Nanobody variants against a DUF7508 protein from Mycobacteriales

The target is a DUF7508 domain-containing protein from Mycobacteriales, and the sequence considered here may be a single domain of it.

Target sequence: MSIFMTKPWLKSSADELRSVPVSTGVYEIADADGTVIDIGFAGALEPFGLRSKLVTLADEYAIDGMQFRYEEHVQYQSRYTELVLAHRSRHGVLPAKVAERGEVFRGRLSIDG

Starting nanobody (VHH) sequence: QVQLQESGGGLVQPGGSLRLSCAASGFTFSDYHMYWVRQAPEKGLEWVSTITRKRLWIIYADSVKGRFTVSRDNAKNTLYLQMNSLKPEDAAQYYCAKYDGGYPGYGSIYRGQGTQVTVSS

A model of the two together, with the target as the first chain:
Amino acid sequence: MSIFMTKPWLKSSADELRSVPVSTGVYEIADADGTVIDIGFAGALEPFGLRSKLVTLADEYAIDGMQFRYEEHVQYQSRYTELVLAHRSRHGVLPAKVAERGEVFRGRLSIDG
Amino acid sequence: QVQLQESGGGLVQPGGSLRLSCAASGFTFSDYHMYWVRQAPEKGLEWVSTITRKRLWIIYADSVKGRFTVSRDNAKNTLYLQMNSLKPEDAAQYYCAKYDGGYPGYGSIYRGQGTQVTVSS
Repeated sequence: MSIFMTKPWLKSSADELRSVPVSTGVYEIADADGTVIDIGFAGALEPFGLRSKLVTLADEYAIDGMQFRYEEHVQYQSRYTELVLAHRSRHGVLPAKVAERGEVFRGRLSIDG
Repeated sequence: QVQLQESGGGLVQPGGSLRLSCAASGFTFSDYHMYWVRQAPEKGLEWVSTITRKRLWIIYADSVKGRFTVSRDNAKNTLYLQMNSLKPEDAAQYYCAKYDGGYPGYGSIYRGQGTQVTVSS
């Protein structure tokens, strides 16, 4: 199984955001060209899980053609780190919004497996 | 100090309508995403609706979509919830809340004292 998120990309519309579950998990955000700009999570302290996180980010980023995808996940911190490291291994850089936050990500993931 | 004061609750028959208001003070209302949440006795908080600070996104729980309408008047620091076609399952204490979004992975809400909505035949 791929360590990358394999969920389909969704466009940021009211209908798509309404369908986002109120649960913990991880998400990826891309611009209209499909460039991943953010990877993050909605944890136990997020008031309405992935739905509230993604709705607020859609408003804050305000990117025309913004796309998103998500995985419901109870071990969201571990999955989040995995996704970020996989992205860095594949692309050589962190997504722009992840880099802006200044987190340090130790180690490397094998993305072959 | 942050204050949120809900009003407009009351007793209505099934199918009736109510309009809730939430007066906000002690913070810059237009900078915050705002929520309506509700709580029935001995139950947890249930998300009802979100209206973002820029109004780009207005989202409802499936149980209320098509019946409830959230709006905000940033000049008056007021959040509204128009509730139509009320059902017995809508009976609850209703709270407005401001979202204190944080670093990815957490956030919190601050809510007022609430206003009671009772639906009975």

The site centres on a target helix bearing V55, T56 and A58, followed by the acidic pair D59 and E60. A loop carrying P47 and F48 precedes this helix, and target residues L17, R18 and R101 extend the surface. The starting binder meets the helix mainly through CDR1 and CDR2, covers F48 with CDR1 and framework side chains, and reaches P47 and R101 with CDR3.

All structures and binding effects described here are predicted by computation, and none is measured in the laboratory. Each variant is made from the best design so far, the incumbent, and compared with it. Mutations are always in the binder, and numbering runs sequentially along each chain rather than by an antibody scheme.

Variant 1. D to K at position 31, in CDR1, is predicted to destabilize the complex. Binder D31 has no lasting contact with the target, and the mutant cannot be placed reliably, so the contacts do not explain the cost of reversing this charge. The starting design remains the incumbent.

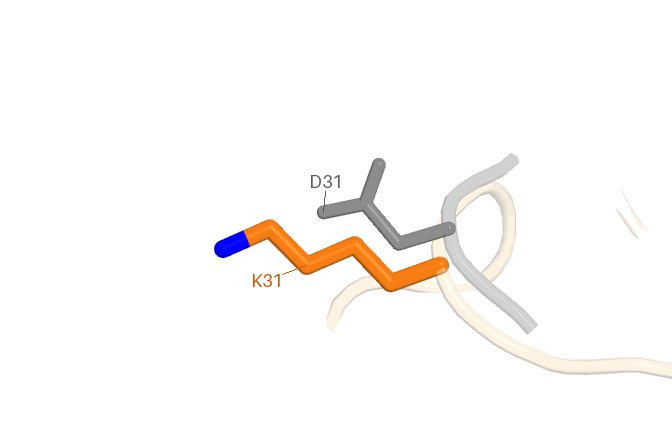
D to K at position 31, with no target residue near enough to draw; close-ups show the old side chain in gray, the new in orange and any target residues in blue. Dashes in these pictures mark polar contacts in a single prediction; the text follows the consensus of the predictions, so the two can differ.

Variant 2. With I to Y at position 59, in CDR2, the nanobody is expected to be a weaker binder. The isoleucine rests against target V55, a natural pairing of aliphatic groups, whereas the tyrosine variant has no dependable binding geometry. A larger, rigid ring may fit this spot poorly, and isoleucine stays.

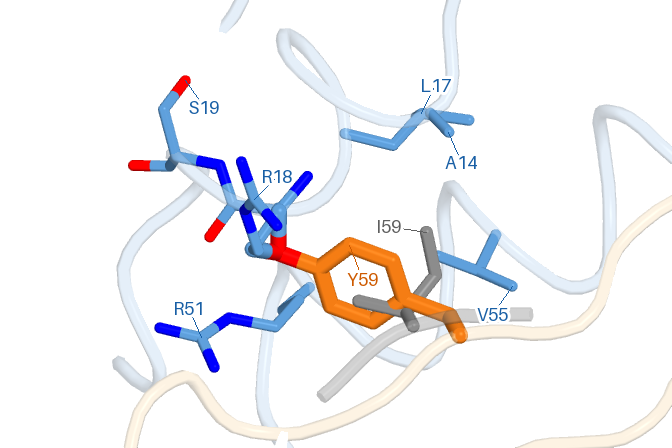
I to Y at position 59, with target A14, L17, R18, S19, R51 and V55.

Variant 3. I to T at position 58, in CDR2, is predicted to stabilize the complex greatly. The isoleucine makes no persistent contact, and the threonine only grazes target R18. Nearby, however, the backbone hydrogen bond to target D59 passes from binder L56 to binder R55, while binder L56 and W57 stop packing against that aspartate. The benefit is probably indirect, with the smaller, more polar residue letting CDR2 settle differently. This variant becomes the incumbent.

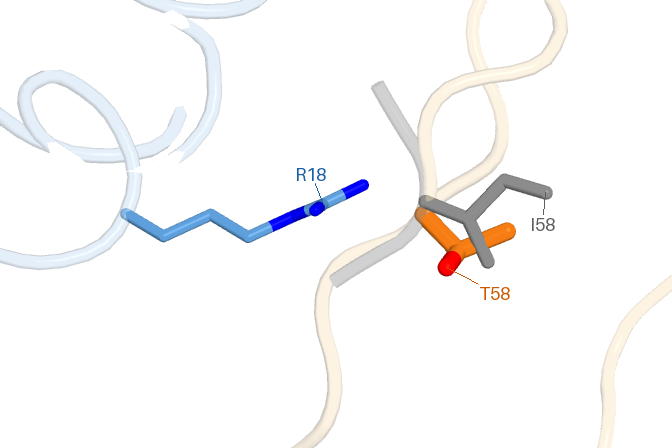
I to T at position 58 beside target R18, with the old binder laid onto the new pose.

Variant 4. K to N at position 54, in CDR2, is predicted to be severely damaging. The lysine lies against target D59, bonds to it through its own backbone, and also hydrogen-bonds to the backbone of target E60. No trustworthy arrangement emerges for asparagine, which plausibly lacks the reach and positive charge that suit this acidic patch. Lysine is retained.

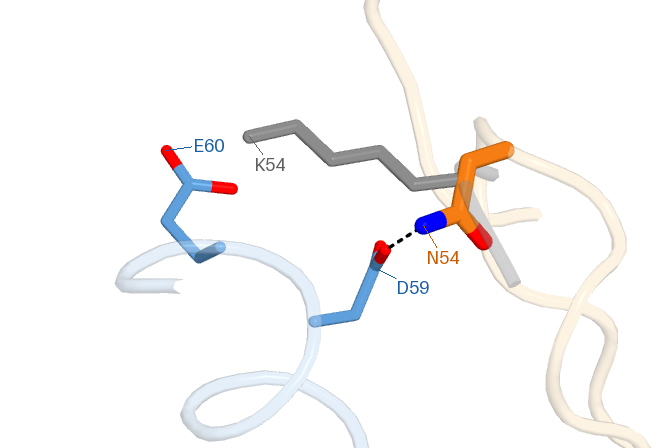
K to N at position 54, with target D59 and E60.

Variant 5. Changing T to Q at position 52, in CDR2, is expected to give a much weaker binder. The threonine fits against target T56 and D59 and hydrogen-bonds to the latter. The mutant's placement is uncertain. Glutamine can also donate a hydrogen bond, so the difficulty may lie in where it holds its polar group. The incumbent stands.

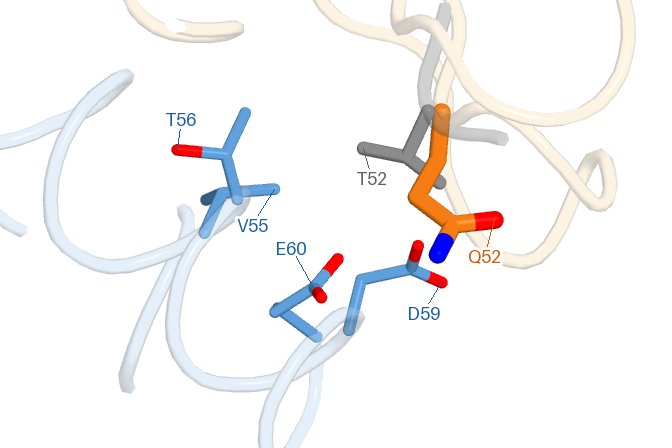
T to Q at position 52, with target V55, T56, D59 and E60 and the variant laid onto the earlier design's pose.

Variant 6. Together, T to I at position 52 and Y to F at position 106, in CDR3, are predicted to destabilize the complex greatly. Isoleucine touches target V55 and D59 but cannot supply the threonine's hydrogen bond. Binder Y106 leans on target R101, a contact that phenylalanine does not maintain. Each mutation removes a hydroxyl, and either could be responsible. Neither is kept.

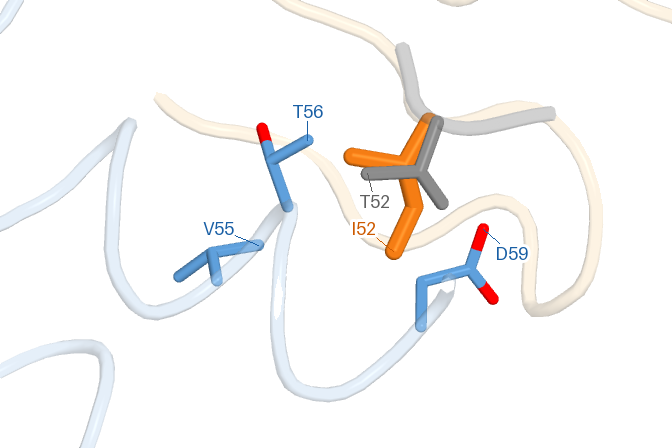
T to I at position 52, with target V55, T56 and D59.

Variant 7. L to K at position 56, in CDR2, is predicted to be tolerated, with little change either way. Both side chains merely brush target D59. A positive charge near an acidic patch apparently earns nothing unless it engages a partner, and the incumbent keeps its leucine.

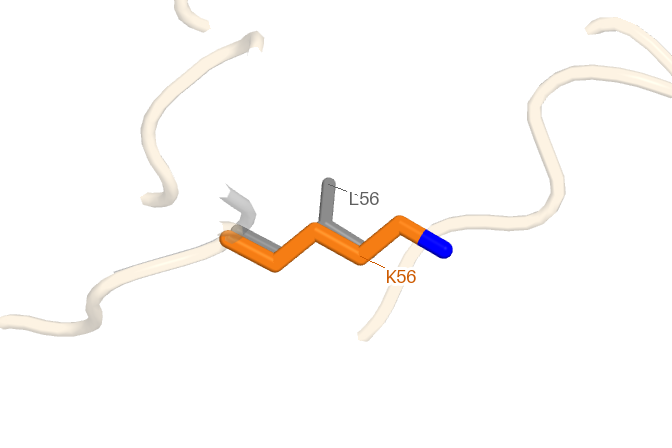
L to K at position 56, with no target residue close enough to be drawn.

Variant 8. With K to D at position 54, the nanobody is expected to be a far weaker binder. The lysine engages target D59 and E60, while the aspartate variant cannot be positioned with confidence. Repulsion between carboxylates is plausible, but neutral asparagine also fares badly, which suggests that losing the lysine is itself costly. The mutation is dropped.

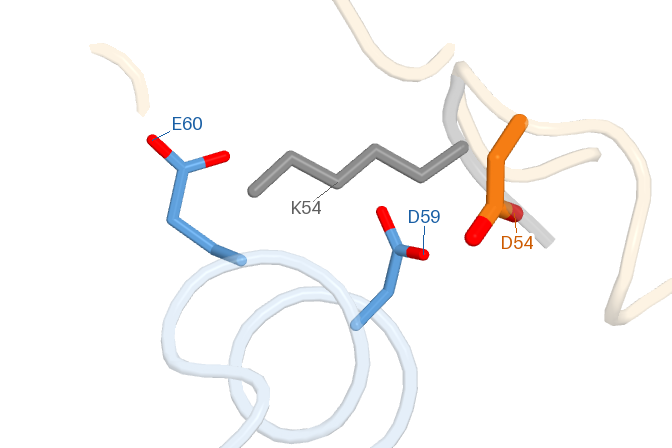
K to D at position 54, with target D59 and E60.

Variant 9. The CDR2 pair R to G at position 53 and I to Y at position 59 is predicted to be highly damaging. In the incumbent, binder R53 forms a salt bridge with target E60 and a backbone hydrogen bond to target D59, and binder I59 nestles against target F48, S52 and V55. The mutant's contacts cannot be assigned reliably. The tyrosine is suspect from variant 2, but this comparison cannot divide the blame. Both mutations are discarded.

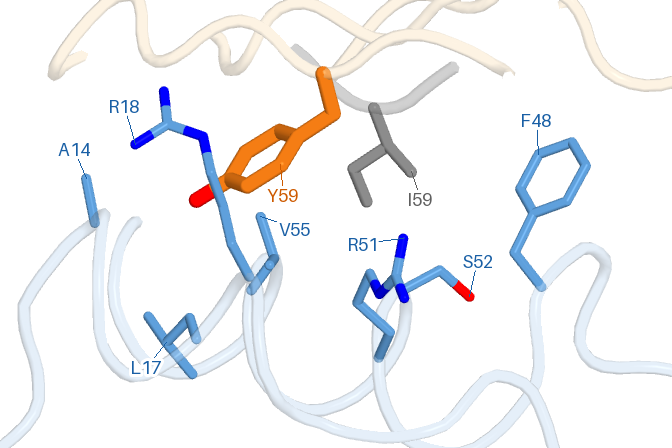
I to Y at position 59, with target A14, L17, R18, F48, R51, S52 and V55.

Variant 10. W to Y at position 57, in CDR2, is predicted to destabilize the complex. Both rings cover target L17, V55 and A58, and tyrosine also reaches target D59. The backbone hydrogen bond to that aspartate moves from binder R55 back to binder L56, reversing the exchange seen in variant 3. The broader indole may cover the nonpolar patch better or support a more favorable loop shape. Tryptophan stays.

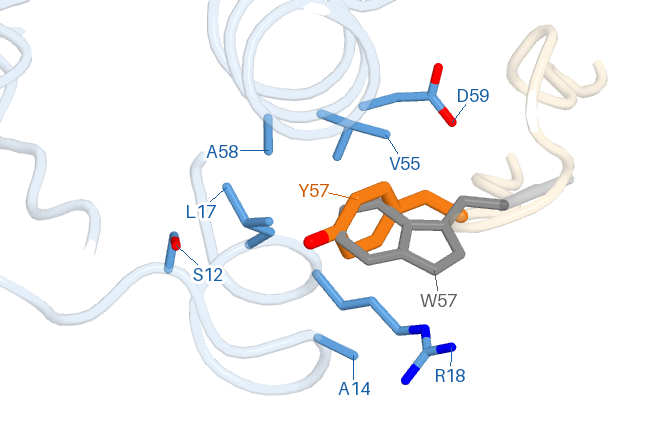
W to Y at position 57, with target residues including L17, V55, A58 and D59.

Variant 11. G to S at position 107, in CDR3, is predicted to be advantageous. Neither residue is in sustained contact with the target, so the contacts offer no explanation. Serine restricts the backbone more than glycine and might steady the loop, though this is conjecture. The new incumbent carries both T58 and S107.

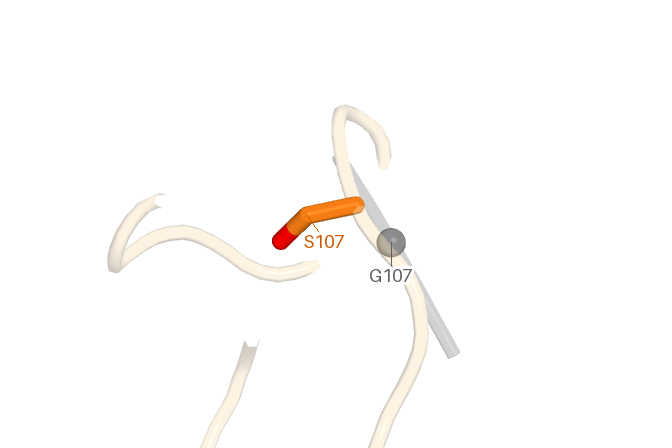
G to S at position 107, with no target residue close enough to be drawn.

Variant 12. On its own, R to G at position 53 is predicted to be tolerated, leaving binding about the same. Glycine gives up the salt bridge to target E60 and the backbone bond to target D59, which it now scarcely meets. Those interactions appear dispensable here. This points toward the tyrosine as the main liability in variant 9, although the incumbent has changed since then. Arginine is retained.

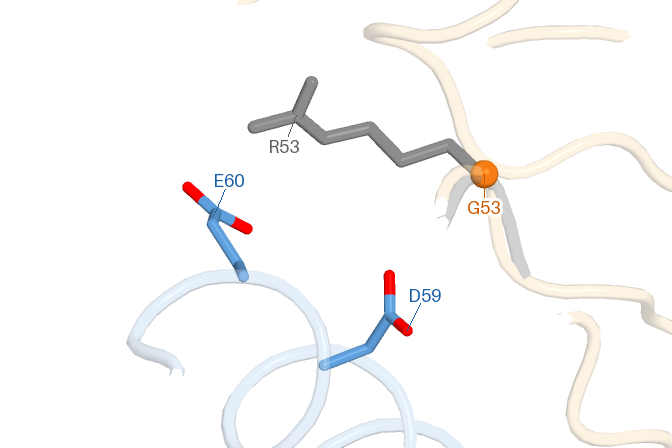
R to G at position 53, with target D59 and E60.

Variant 13. Combining T to W at position 50 with T to K at position 52, both in CDR2, is predicted to leave the stability of the complex essentially unchanged. Binder T50 touches only target F48, whereas tryptophan spreads over target P47, F48, S52 and V55. Lysine replaces the hydrogen bond from binder T52 to target D59 with a salt bridge. The nanobody shifts, and its R53 also pairs with that aspartate, while its R53 and K54 lose their backbone bonds to it. Gains and losses seem to cancel, and the pair is not carried forward.

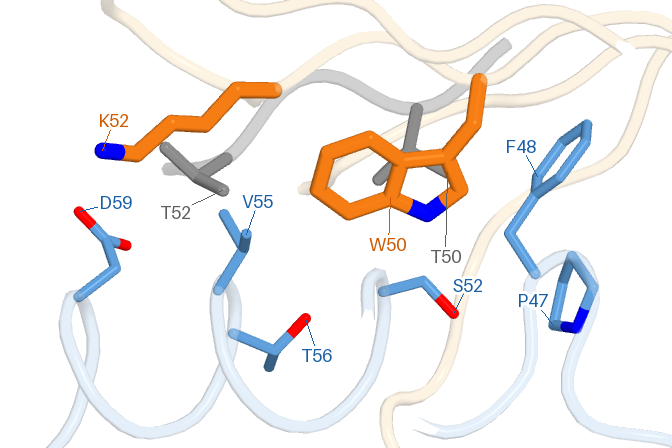
T to W at position 50 and T to K at position 52, with target P47, F48, S52, V55, T56 and D59.

Variant 14. With I to Y at position 59 and Y to G at position 103, in CDR3, the nanobody is expected to be a much weaker binder. The isoleucine sits against target F48, R51, S52 and V55. In a shifted complex, its replacement keeps only V55 of these and meets target A14, L17 and R18. At position 103, a glancing contact with target K53 becomes a backbone hydrogen bond. The result fits a poor match for tyrosine at 59, but the glycine's share is unknown. The incumbent stands.

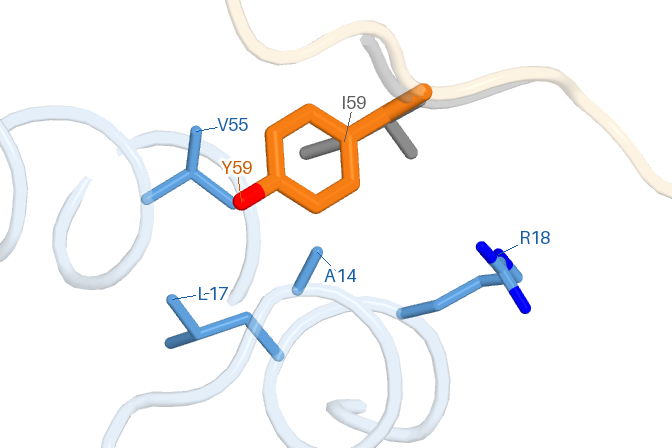
I to Y at position 59, with target A14, L17, R18 and V55 and the old binder laid onto the new pose.

Variant 15. H to V at position 33, in CDR1, together with I to Y at position 59, is predicted to destabilize the complex severely. The histidine lies against target T56 and D59 and hydrogen-bonds to the backbone of T56, which a valine side chain cannot do. The isoleucine's contacts around target V55 are also at stake, but no reliable model of this complex emerges. Since the tyrosine is unfavorable alone, the cost of valine remains unresolved. Neither mutation is kept.

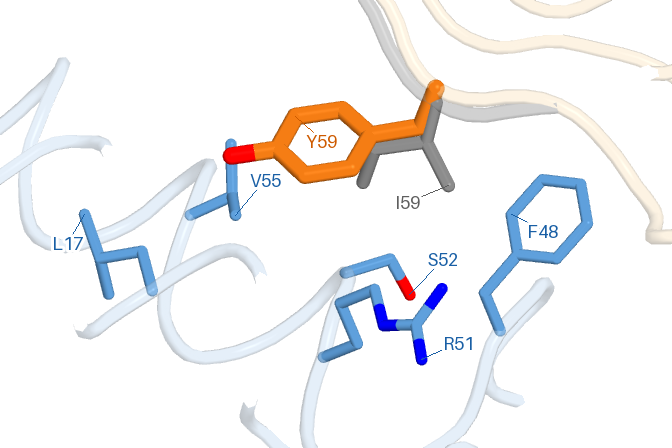
I to Y at position 59, with target L17, F48, R51, S52 and V55 and the variant laid onto the earlier design's pose.

Variant 16. T to H at position 50 is predicted to be very damaging. Histidine keeps the threonine's contact with target F48 and adds target S52. Further along CDR2, however, binder R53 and R55 lose their backbone bonds to target D59, and binder K54 switches from the backbone of target E60 to that of D59. This disturbance may explain the loss. Bulk alone is an unlikely cause, since the larger tryptophan is accommodated alongside lysine at 52. Threonine stays.

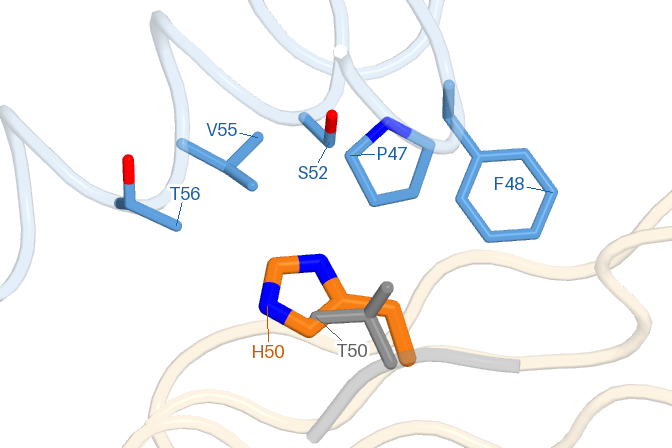
T to H at position 50, with target P47, F48, S52, V55 and T56.

Variant 17. With Y to V at position 99 and Y to P at position 103, both in CDR3, the nanobody is expected to be a far stronger binder. At 99, a hydrogen bond to the backbone of target L45 gives way to nonpolar contact with target F48. At 103, where tyrosine only skims target K53, proline rests on target L57 and bonds through its backbone to target R101. The nanobody repositions: its Y35 and V37 meet target F48 and its H33 bonds to target E60, while its Y35 and W47 leave target P47. The compact side chains may permit closer seating, though neither can be credited separately. Both are carried forward.

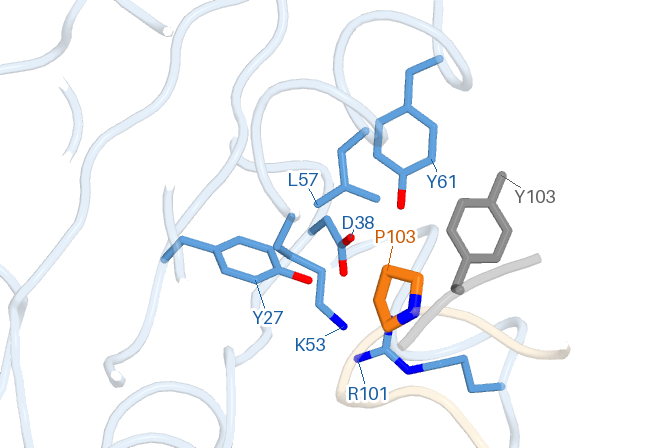
Y to P at position 103, with target Y27, D38, K53, L57, Y61 and R101 and the old binder laid onto the new pose.

Variant 17 is the best design overall. It differs from the start by I to T at position 58, Y to V at 99, Y to P at 103 and G to S at 107. It is expected to be a far stronger binder than the starting nanobody, and its interface is modelled with confidence.

Final sequence: QVQLQESGGGLVQPGGSLRLSCAASGFTFSDYHMYWVRQAPEKGLEWVSTITRKRLWTIYADSVKGRFTVSRDNAKNTLYLQMNSLKPEDAAQYYCAKVDGGPPGYSSIYRGQGTQVTVSS

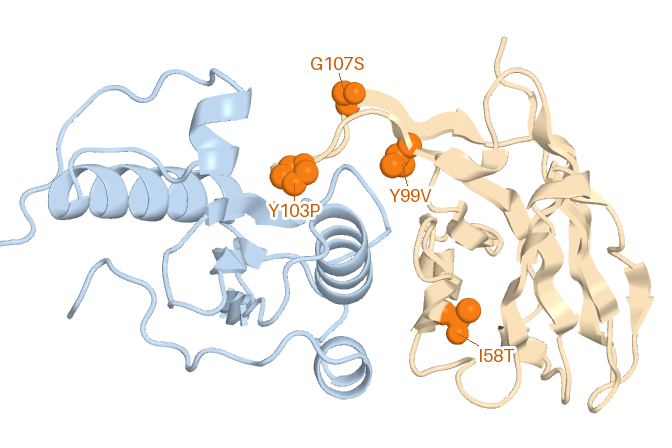
The final complex, with the target in pale blue, the binder in pale orange and the side chains that differ from the start as orange spheres.

The predictions favor a binder whose CDR2 surrounds target D59 and E60 with hydrogen-bond donors. Lysine is preferred at binder position 54, and position 52 appears to need a well-placed polar partner for the aspartate, such as threonine. The backbone bond from binder R55 accompanies the better designs and appears when position 58 becomes threonine. Positive charge is not rewarded everywhere, since removing it at 53 or adding it at 56 changes little.

On the nonpolar surfaces, the predictions favor tryptophan at binder position 57 over target L17 and V55, and isoleucine at 59 against the helix. Binder Y35, V37, W47, V99 and I109 gather around target F48. In CDR3, compact valine at 99 and proline at 103 are favored as a pair, and serine is preferred to glycine at 107. The substitutions to avoid are tyrosine at 57 or 59, asparagine or aspartate at 54, glutamine and possibly isoleucine at 52, histidine at 50 and lysine at 31.